The target was an acyltransferase from Lachnospiraceae.

Target sequence: MENAAYISPKCFFGSNKMHFGKGTFINYASFFDGSADIWIGGNCNIGMDCRFITGTHLIEDPSRRAGRYIAEPINIGNGCWIGAGVTILPGVTIGDGTVIGAGAVVTSNCENNSIYAGVPAKLIRRID

Starting sequence of the 64-residue minibinder: SKHIEIDGMVFAPESFLHYLKVIAKNHGATLSEKELKKLQKFVLKREPKEYDELDALVKEFINQ

Predicted complex (target, then binder):
């Protein structure tokens, strides 16, 4: 386990663009869009039922709001703790050692060594 | 029912089947559940360690 990342049952992979560091544990039923690369560092704990979404659409004409398809990568640092049921949106970077509370929707970058929670996720406090 | 490690990622068997399905699709093949289980057995016997090895084995299987 500590020399590898472990991927629990029922995980969905949209592509081969997942890169997980040593010691990372991916719990049950997480969804990896994979339209762009998803990087997760080492020694992370990813809760069950998380969604890593790299594909989206530009907001375009009122006749069809979901316009041109685009993809943006997700980058999660080392030593992060991502709570169960967290959704991470395209292009998000989460700094090393950061904790994301269960059920959060992460719409923008998160600083290192901090706790974020909520919908949308907001900084709760810094930790060290 | 065996775990396999590819590029430092250890997959539970069920998640590995899904991973193989995606790789096969990238090669233009849509495999049935029965075929995916055969592919999984084929791959496990060869013990690939890296994605490039795994990808080549999936391609080999599809072209049989």
């Amino acid at each position: 386990m500590e020399n590898a990342a472990y991927i629990s049952p029922k995980c969905f992979f949209g592509s081969n663009k997942m890169h997980f560091g040593k010691g990372t544990f991916i719990n049950y039923a997480s969804f990896f869009d994979g339209s762009a690369d998803i990087w997760i560092g080492g020694n992370c704990n990813i809760g069950m039922d998380c969604r890593f979404i790299t594909g989206t659409h530009l907001i375009e004409d009122p006749s069809r709001r979901a316009g041109r398809y685009i993809a943006e990568p997700i980058n999660i640092g080392n030593g992060c703790w991502i709570g169960a049921g967290v959704t991470i949106l395209p292009g998000v970077t989460i700094g090393d050692g950061t904790v994301i509370g269960a059920g959060a929707v992460v719409t923008s970058n998160c600083e290192n060594n901090s706790i974020y929670a909520g919908v949308p996720a907001k900084l709760i406090r810094r930790i060290d | 029912s065996k775990h396999i490690e590819i590029d430092g990622m250890v997959f539970a068997p069920e998640s590995f089947l899904h991973y193989l399905k995606v790789i096969a699709k990238n090669h233009g093949a849509t495999l049935s559940e029965k075929e995916l289980k055969k592919l999984q057995k084929f791959v496990l016997k060869r013990e690939p360690k890296e994605y490039d090895e795994l990808d080549a084995l999936v391609k080999e299987f599809i072209n049989q």

All structures were modeled, so every effect on binding is a prediction rather than a measurement.

The first variant carried H18S in helix 1 of the binder, where His18 had rested against target Phe12. By the model, it was far more likely to bind than the starting design, and it became the parent sequence. Ser18 formed a hydrogen bond to the backbone of target Phe13, and binder Val10 gained a contact with target Met1. A short hydroxyl side chain probably suited the backbone of this loop better than a bulky ring did.

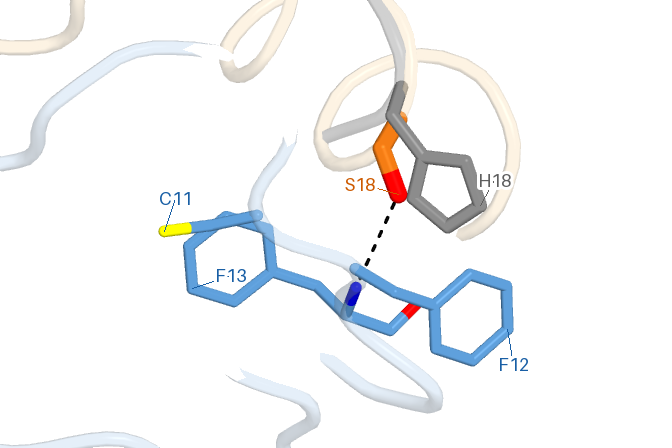
H18S beside target Cys11, Phe12 and Phe13, with the old side chain in gray, the new one in orange and target residues in blue. Throughout, dashed lines are the polar contacts of just the one model drawn; a bond that most other predictions lack is treated as absent in the text.

The next variant combined M9V, V10A, S15A and Y51Q. In binder strand 2, Met9 had contacted target Ile7 and Phe20, and Val10 target Met1 and Tyr6. Binder Ser15 had hydrogen-bonded to the backbone of target Ser8, Lys10 and Cys11, and binder Tyr51 to target Asn16. The model judged this variant far less likely to bind than the parent. The strand kept its backbone pairing and most side-chain contacts, but Ala15 and Gln51 made none of the former hydrogen bonds, and the bond from binder His3 to target Tyr6 also disappeared. These polar losses may explain the decline, although no mutation was isolated.

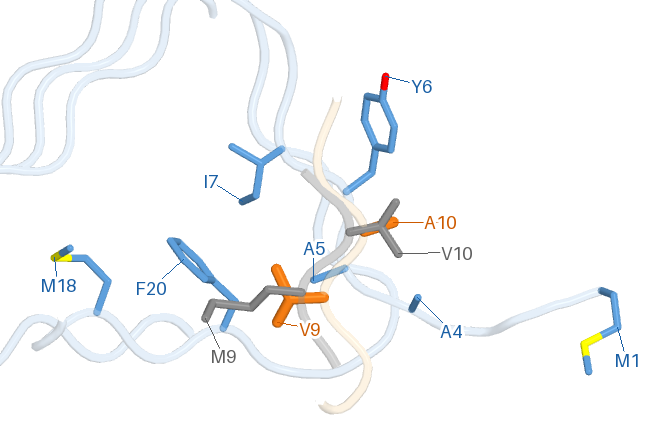
V10A and M9V, with target residues including Met1, Tyr6, Ile7 and Phe20.

V22P replaced a helix 1 valine that had touched target Ser15. The variant was predicted to be more likely to bind and was adopted as the parent sequence. Pro22 lay against both Gly14 and Ser15 of the target. Proline often disturbs a helix, but here its compact ring may have fitted closely against the loop, where glycine leaves room.

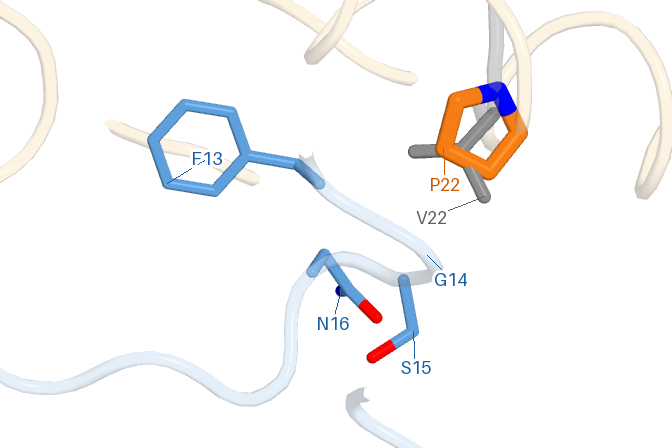
V22P with target Phe13, Gly14, Ser15 and Asn16.

L44K placed a charge in helix 2, where Leu44 had made no consistent contact with the target. Binding became far less likely in the model, and the parent was retained. The variant could not be placed reliably on the target, and the interface contacts did not explain why.

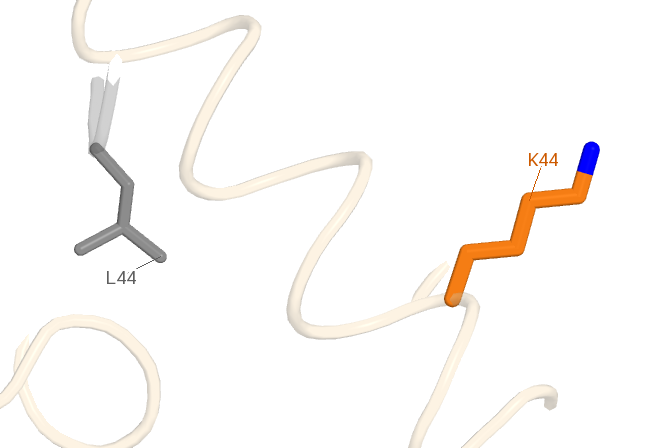
L44K superimposed on the parent's pose, with no target residue near enough to be drawn.

S18A removed the binder hydroxyl that had bonded to the backbone of target Phe13. This variant was less likely to bind, by the model, and was set aside. Ala18 only grazed target Cys11 and Phe13. Because alanine is also small and favors helices, the result suggested that serine contributed through its hydrogen bond and not through size alone.

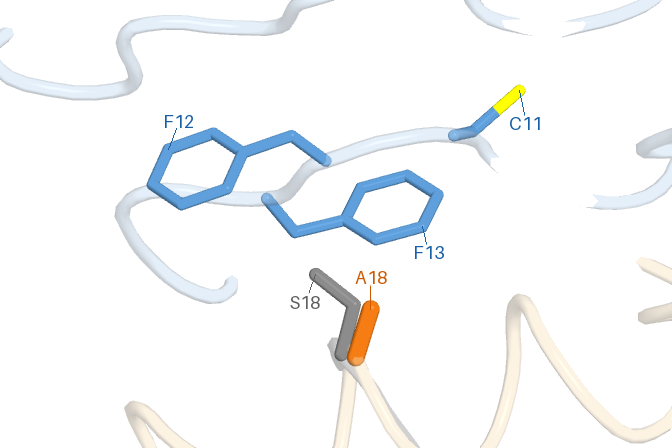
S18A with target Cys11, Phe12 and Phe13.

P22L introduced a longer hydrophobic side chain where binder Pro22 had met target Gly14 and Ser15. The model rated it far less likely to bind than the parent. Leu22 reached the same residues, but binder Ser18 lost its hydrogen bond to target Phe13, and binder Tyr19 its contact with target Asn16. The added bulk probably shifted helix 1 against the loop.

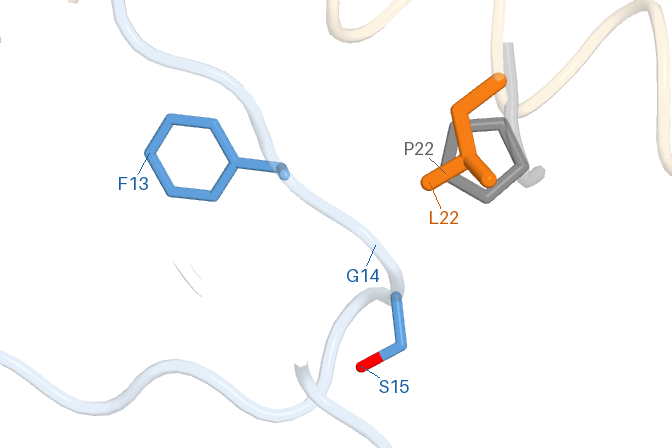
P22L with target Phe13, Gly14 and Ser15.

In S18G, the binder serine bonded to the backbone of target Phe13 gave way to a residue without a side chain. The variant was predicted to be far less likely to bind, so Ser18 stayed. Gly18 made only marginal contact with target Phe13. Glycine lacks the hydroxyl and also tends to loosen helices, which could explain why it fared worse than alanine.

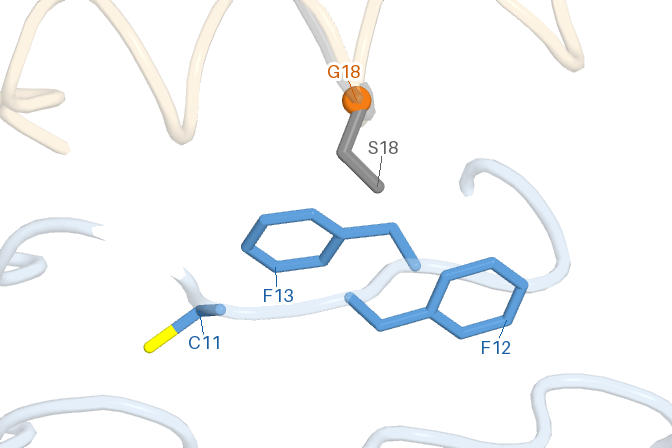
S18G with target Cys11, Phe12 and Phe13.

Another variant joined H3E, A12I, S15L and Y19F. Binder His3 had bonded to target Tyr6, and binder Ala12 had paired with the backbone of target Ile7 while touching Ser8 and Pro9. In helix 1, Ser15 had bonded to the target backbone, and Tyr19 had lain against target Phe13 and Asn16. This combination was computed to be far less likely to bind and was dropped. No dependable binding arrangement emerged. Leucine cannot replace serine's side-chain hydrogen bonds and isoleucine may have crowded the loop, but their effects could not be separated from the others.

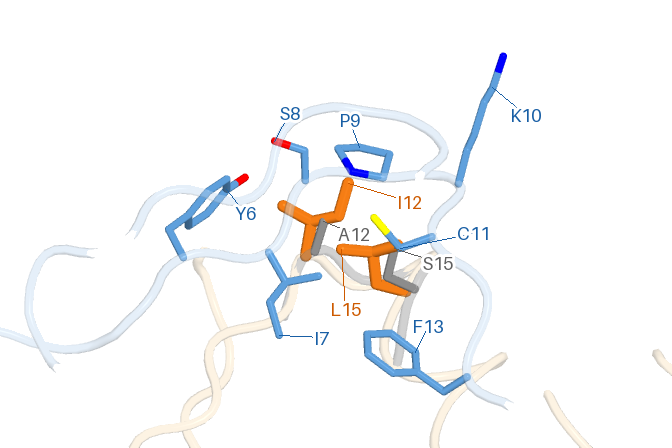
S15L and A12I superimposed on the parent's pose, with target Tyr6 through Cys11 and Phe13.

V10L, L17R, H27N and L44K were introduced together. Of the binder residues replaced, only Val10 had steadily engaged the target, pairing with the backbone of Ala5 and Ile7 and touching Tyr6. The variant was more likely to bind, by the model, and all four mutations entered the parent sequence. Leu10 kept those contacts and also reached target Met1, while the other new residues made no lasting contact. Binder Met9 additionally touched target Met18, and binder Ser18 gained a bond to the backbone of target Cys11. Leucine's longer reach was a plausible cause, though it was not tested alone. L44K, damaging by itself, was tolerated here for reasons the contacts did not reveal.

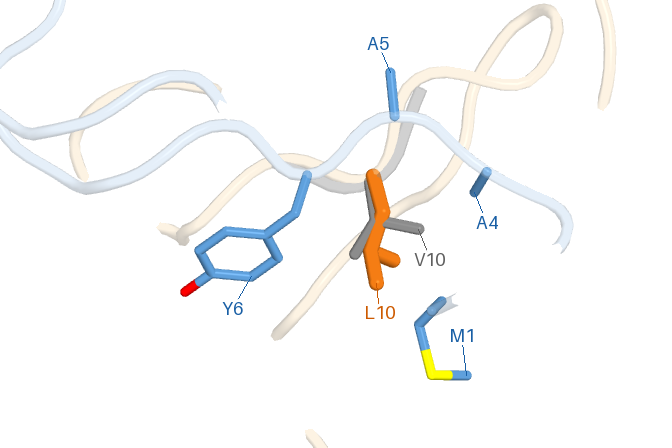
V10L with target Met1, Ala4, Ala5 and Tyr6.

M9Y altered the strand 2 methionine that had nestled among target Ile7, Met18 and Phe20. According to the model, the variant was far less likely to bind than the parent. Tyr9 contacted target Ile7, His19 and Phe20 and hydrogen-bonded to the Phe20 backbone, but no longer lay against Met18. A rigid ring probably fitted this hydrophobic patch less well than flexible methionine, despite the added bond.

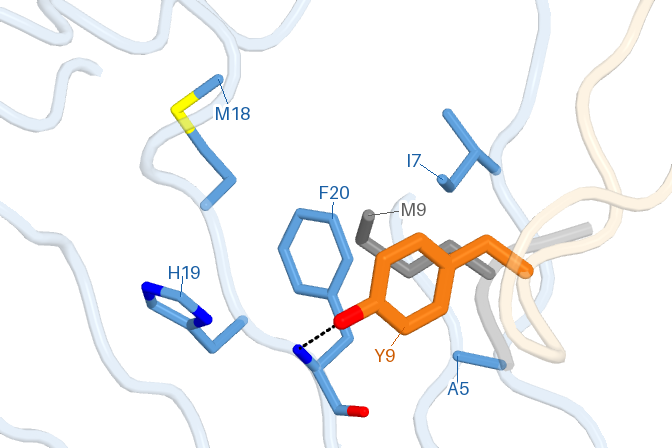
M9Y with target Ala5, Ile7, Met18, His19 and Phe20.

G8I, F11Y, A12D and Y51K came next. Binder Gly8 and Ala12 had made backbone bonds with target Ala5 and Ile7, respectively. Binder Phe11 had touched target Ile7 and Phe13, and binder Tyr51 target Asn16. The model found this variant far less likely to bind and gave it no reliable placement. Larger residues flanking strand 2 may have disrupted its pairing, but no single mutation could be blamed.

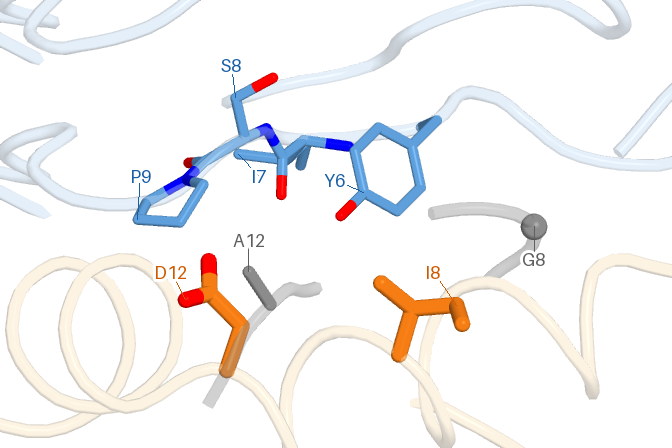
A12D and G8I superimposed on the parent's pose, with target Tyr6, Ile7, Ser8 and Pro9.

P22N put a polar amide where the binder's proline had rested on target Gly14 and Ser15. By the model, this variant was far less likely to bind, and proline was kept. Asn22 bonded to the backbone of target Phe13 and touched Gly14 but not Ser15, while binder Ser18 lost its bond to target Cys11. As with leucine, the substitution seemed to disturb the neighboring turn of the helix.

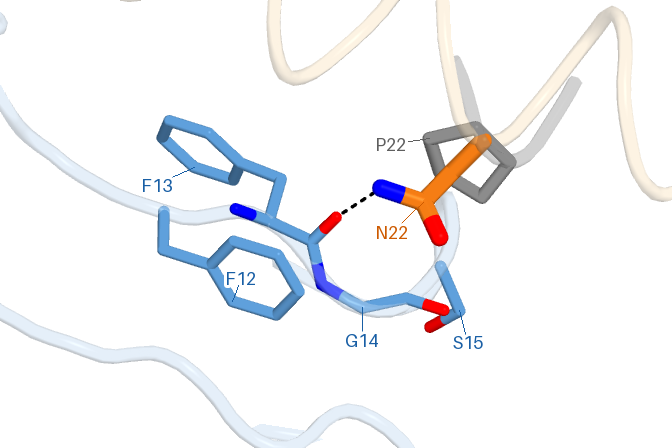
P22N with target Phe12, Phe13, Gly14 and Ser15.

A further variant carried H3E, E5Q, S18G and Y19F. Binder His3 had bonded to target Tyr6, Glu5 had brushed target Asn3 and Ala4, Ser18 had bonded to target Cys11 and Phe13, and Tyr19 had contacted target Phe13 and Asn16. Binding was predicted to be far less likely. Glu3 and Phe19 preserved the earlier contacts and Gln5 settled against target Ala4, but Gly18 lost both hydrogen bonds. Given its earlier effect alone, S18G was the likeliest cause.

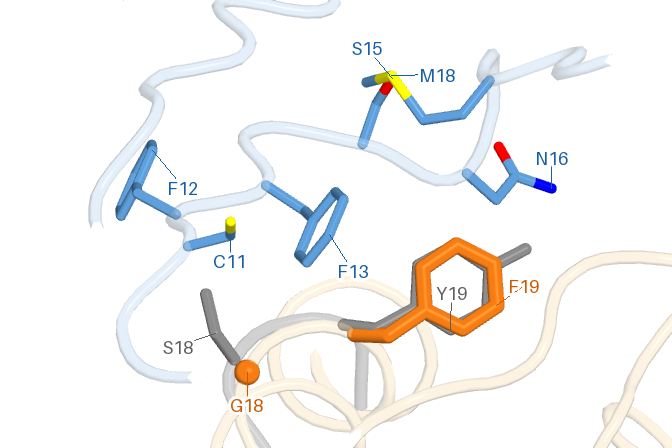
Y19F and S18G, with target residues including Cys11, Phe13 and Asn16.

A12P, S15E, Y19F and P22F changed binder residues that had lined the target between Ile7 and Asn16. The variant was far less likely to bind in the model, which produced no trustworthy complex. Proline lacks the backbone amide hydrogen used in strand pairing, and Glu15 and Phe22 were perhaps too large, though the individual effects remained unresolved.

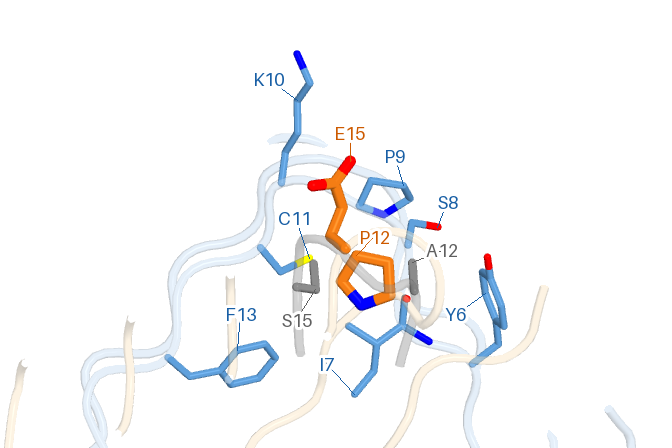
S15E and A12P superimposed on the parent's pose, with target Tyr6 through Cys11 and Phe13.

M9L exchanged the binder methionine touching target Ile7, Met18 and Phe20 for another hydrophobic residue. The model rated it far less likely to bind, so methionine remained. Leu9 kept target Ile7 and Phe20 but, like tyrosine, lost Met18, suggesting that this patch suited a long, unbranched side chain.

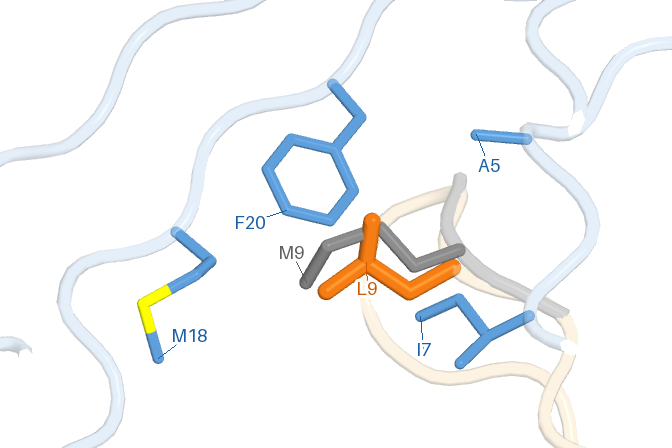
M9L with target Ala5, Ile7, Met18 and Phe20.

G8P, L10V, E14R and P22T were combined. Binder Gly8 and Leu10 had paired with the target strand, Glu14 had bonded to the backbone of target Lys10, and Pro22 had met target Gly14 and Ser15. This variant was far less likely to bind, by the model, and its position on the target was uncertain. Proline may have distorted the pairing, or arginine repelled target Lys10, but neither was tested alone.

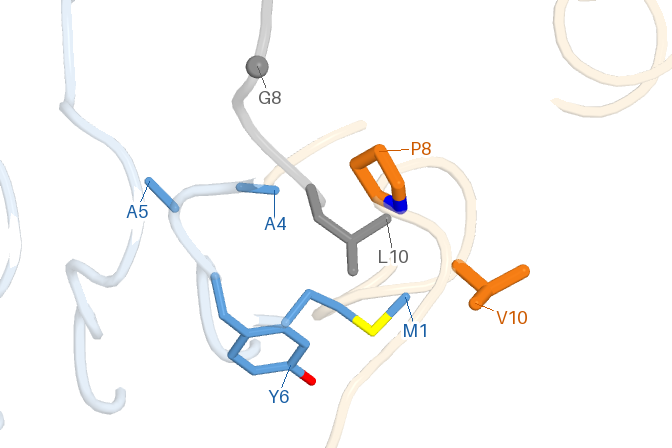
G8P and L10V superimposed on the parent's pose, with target Met1, Ala4, Ala5 and Tyr6.

The best design carried V10L, L17R, H18S, V22P, H27N and L44K. It was predicted to be far more likely to bind than the starting design, with a confidently modeled interface.

Final sequence: SKHIEIDGMLFAPESFRSYLKPIAKNNGATLSEKELKKLQKFVKKREPKEYDELDALVKEFINQ

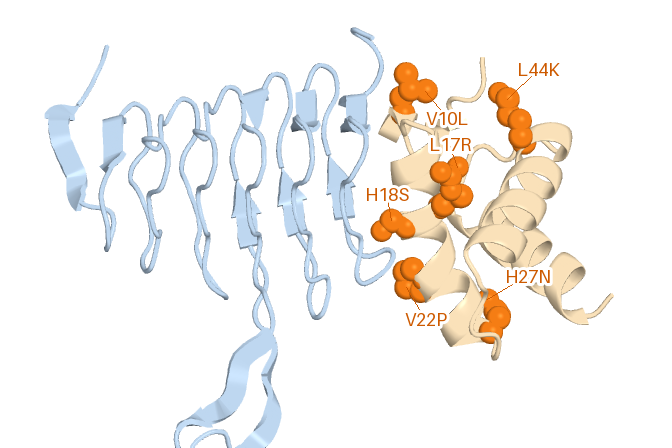
The final complex, with the target in pale blue, the binder in pale orange and side chains that differ from the start as orange spheres.

Overall, the predictions favored a binder that paired its backbone at Gly8, Leu10 and Ala12 with target Ala5 and Ile7, and covered the adjoining hydrophobic surface with flexible Met9 and aromatic Phe11. Along the target loop, they favored small hydroxyl side chains at binder positions 15 and 18 for bonding to the backbone, and compact proline at 22. Binder His3, Glu14, Tyr19 and Tyr51 supplied further contacts. The interface preferences were clearest where single mutations tested them: the model disfavored tyrosine or leucine at 9, histidine, alanine or glycine at 18, and valine, leucine or asparagine at 22.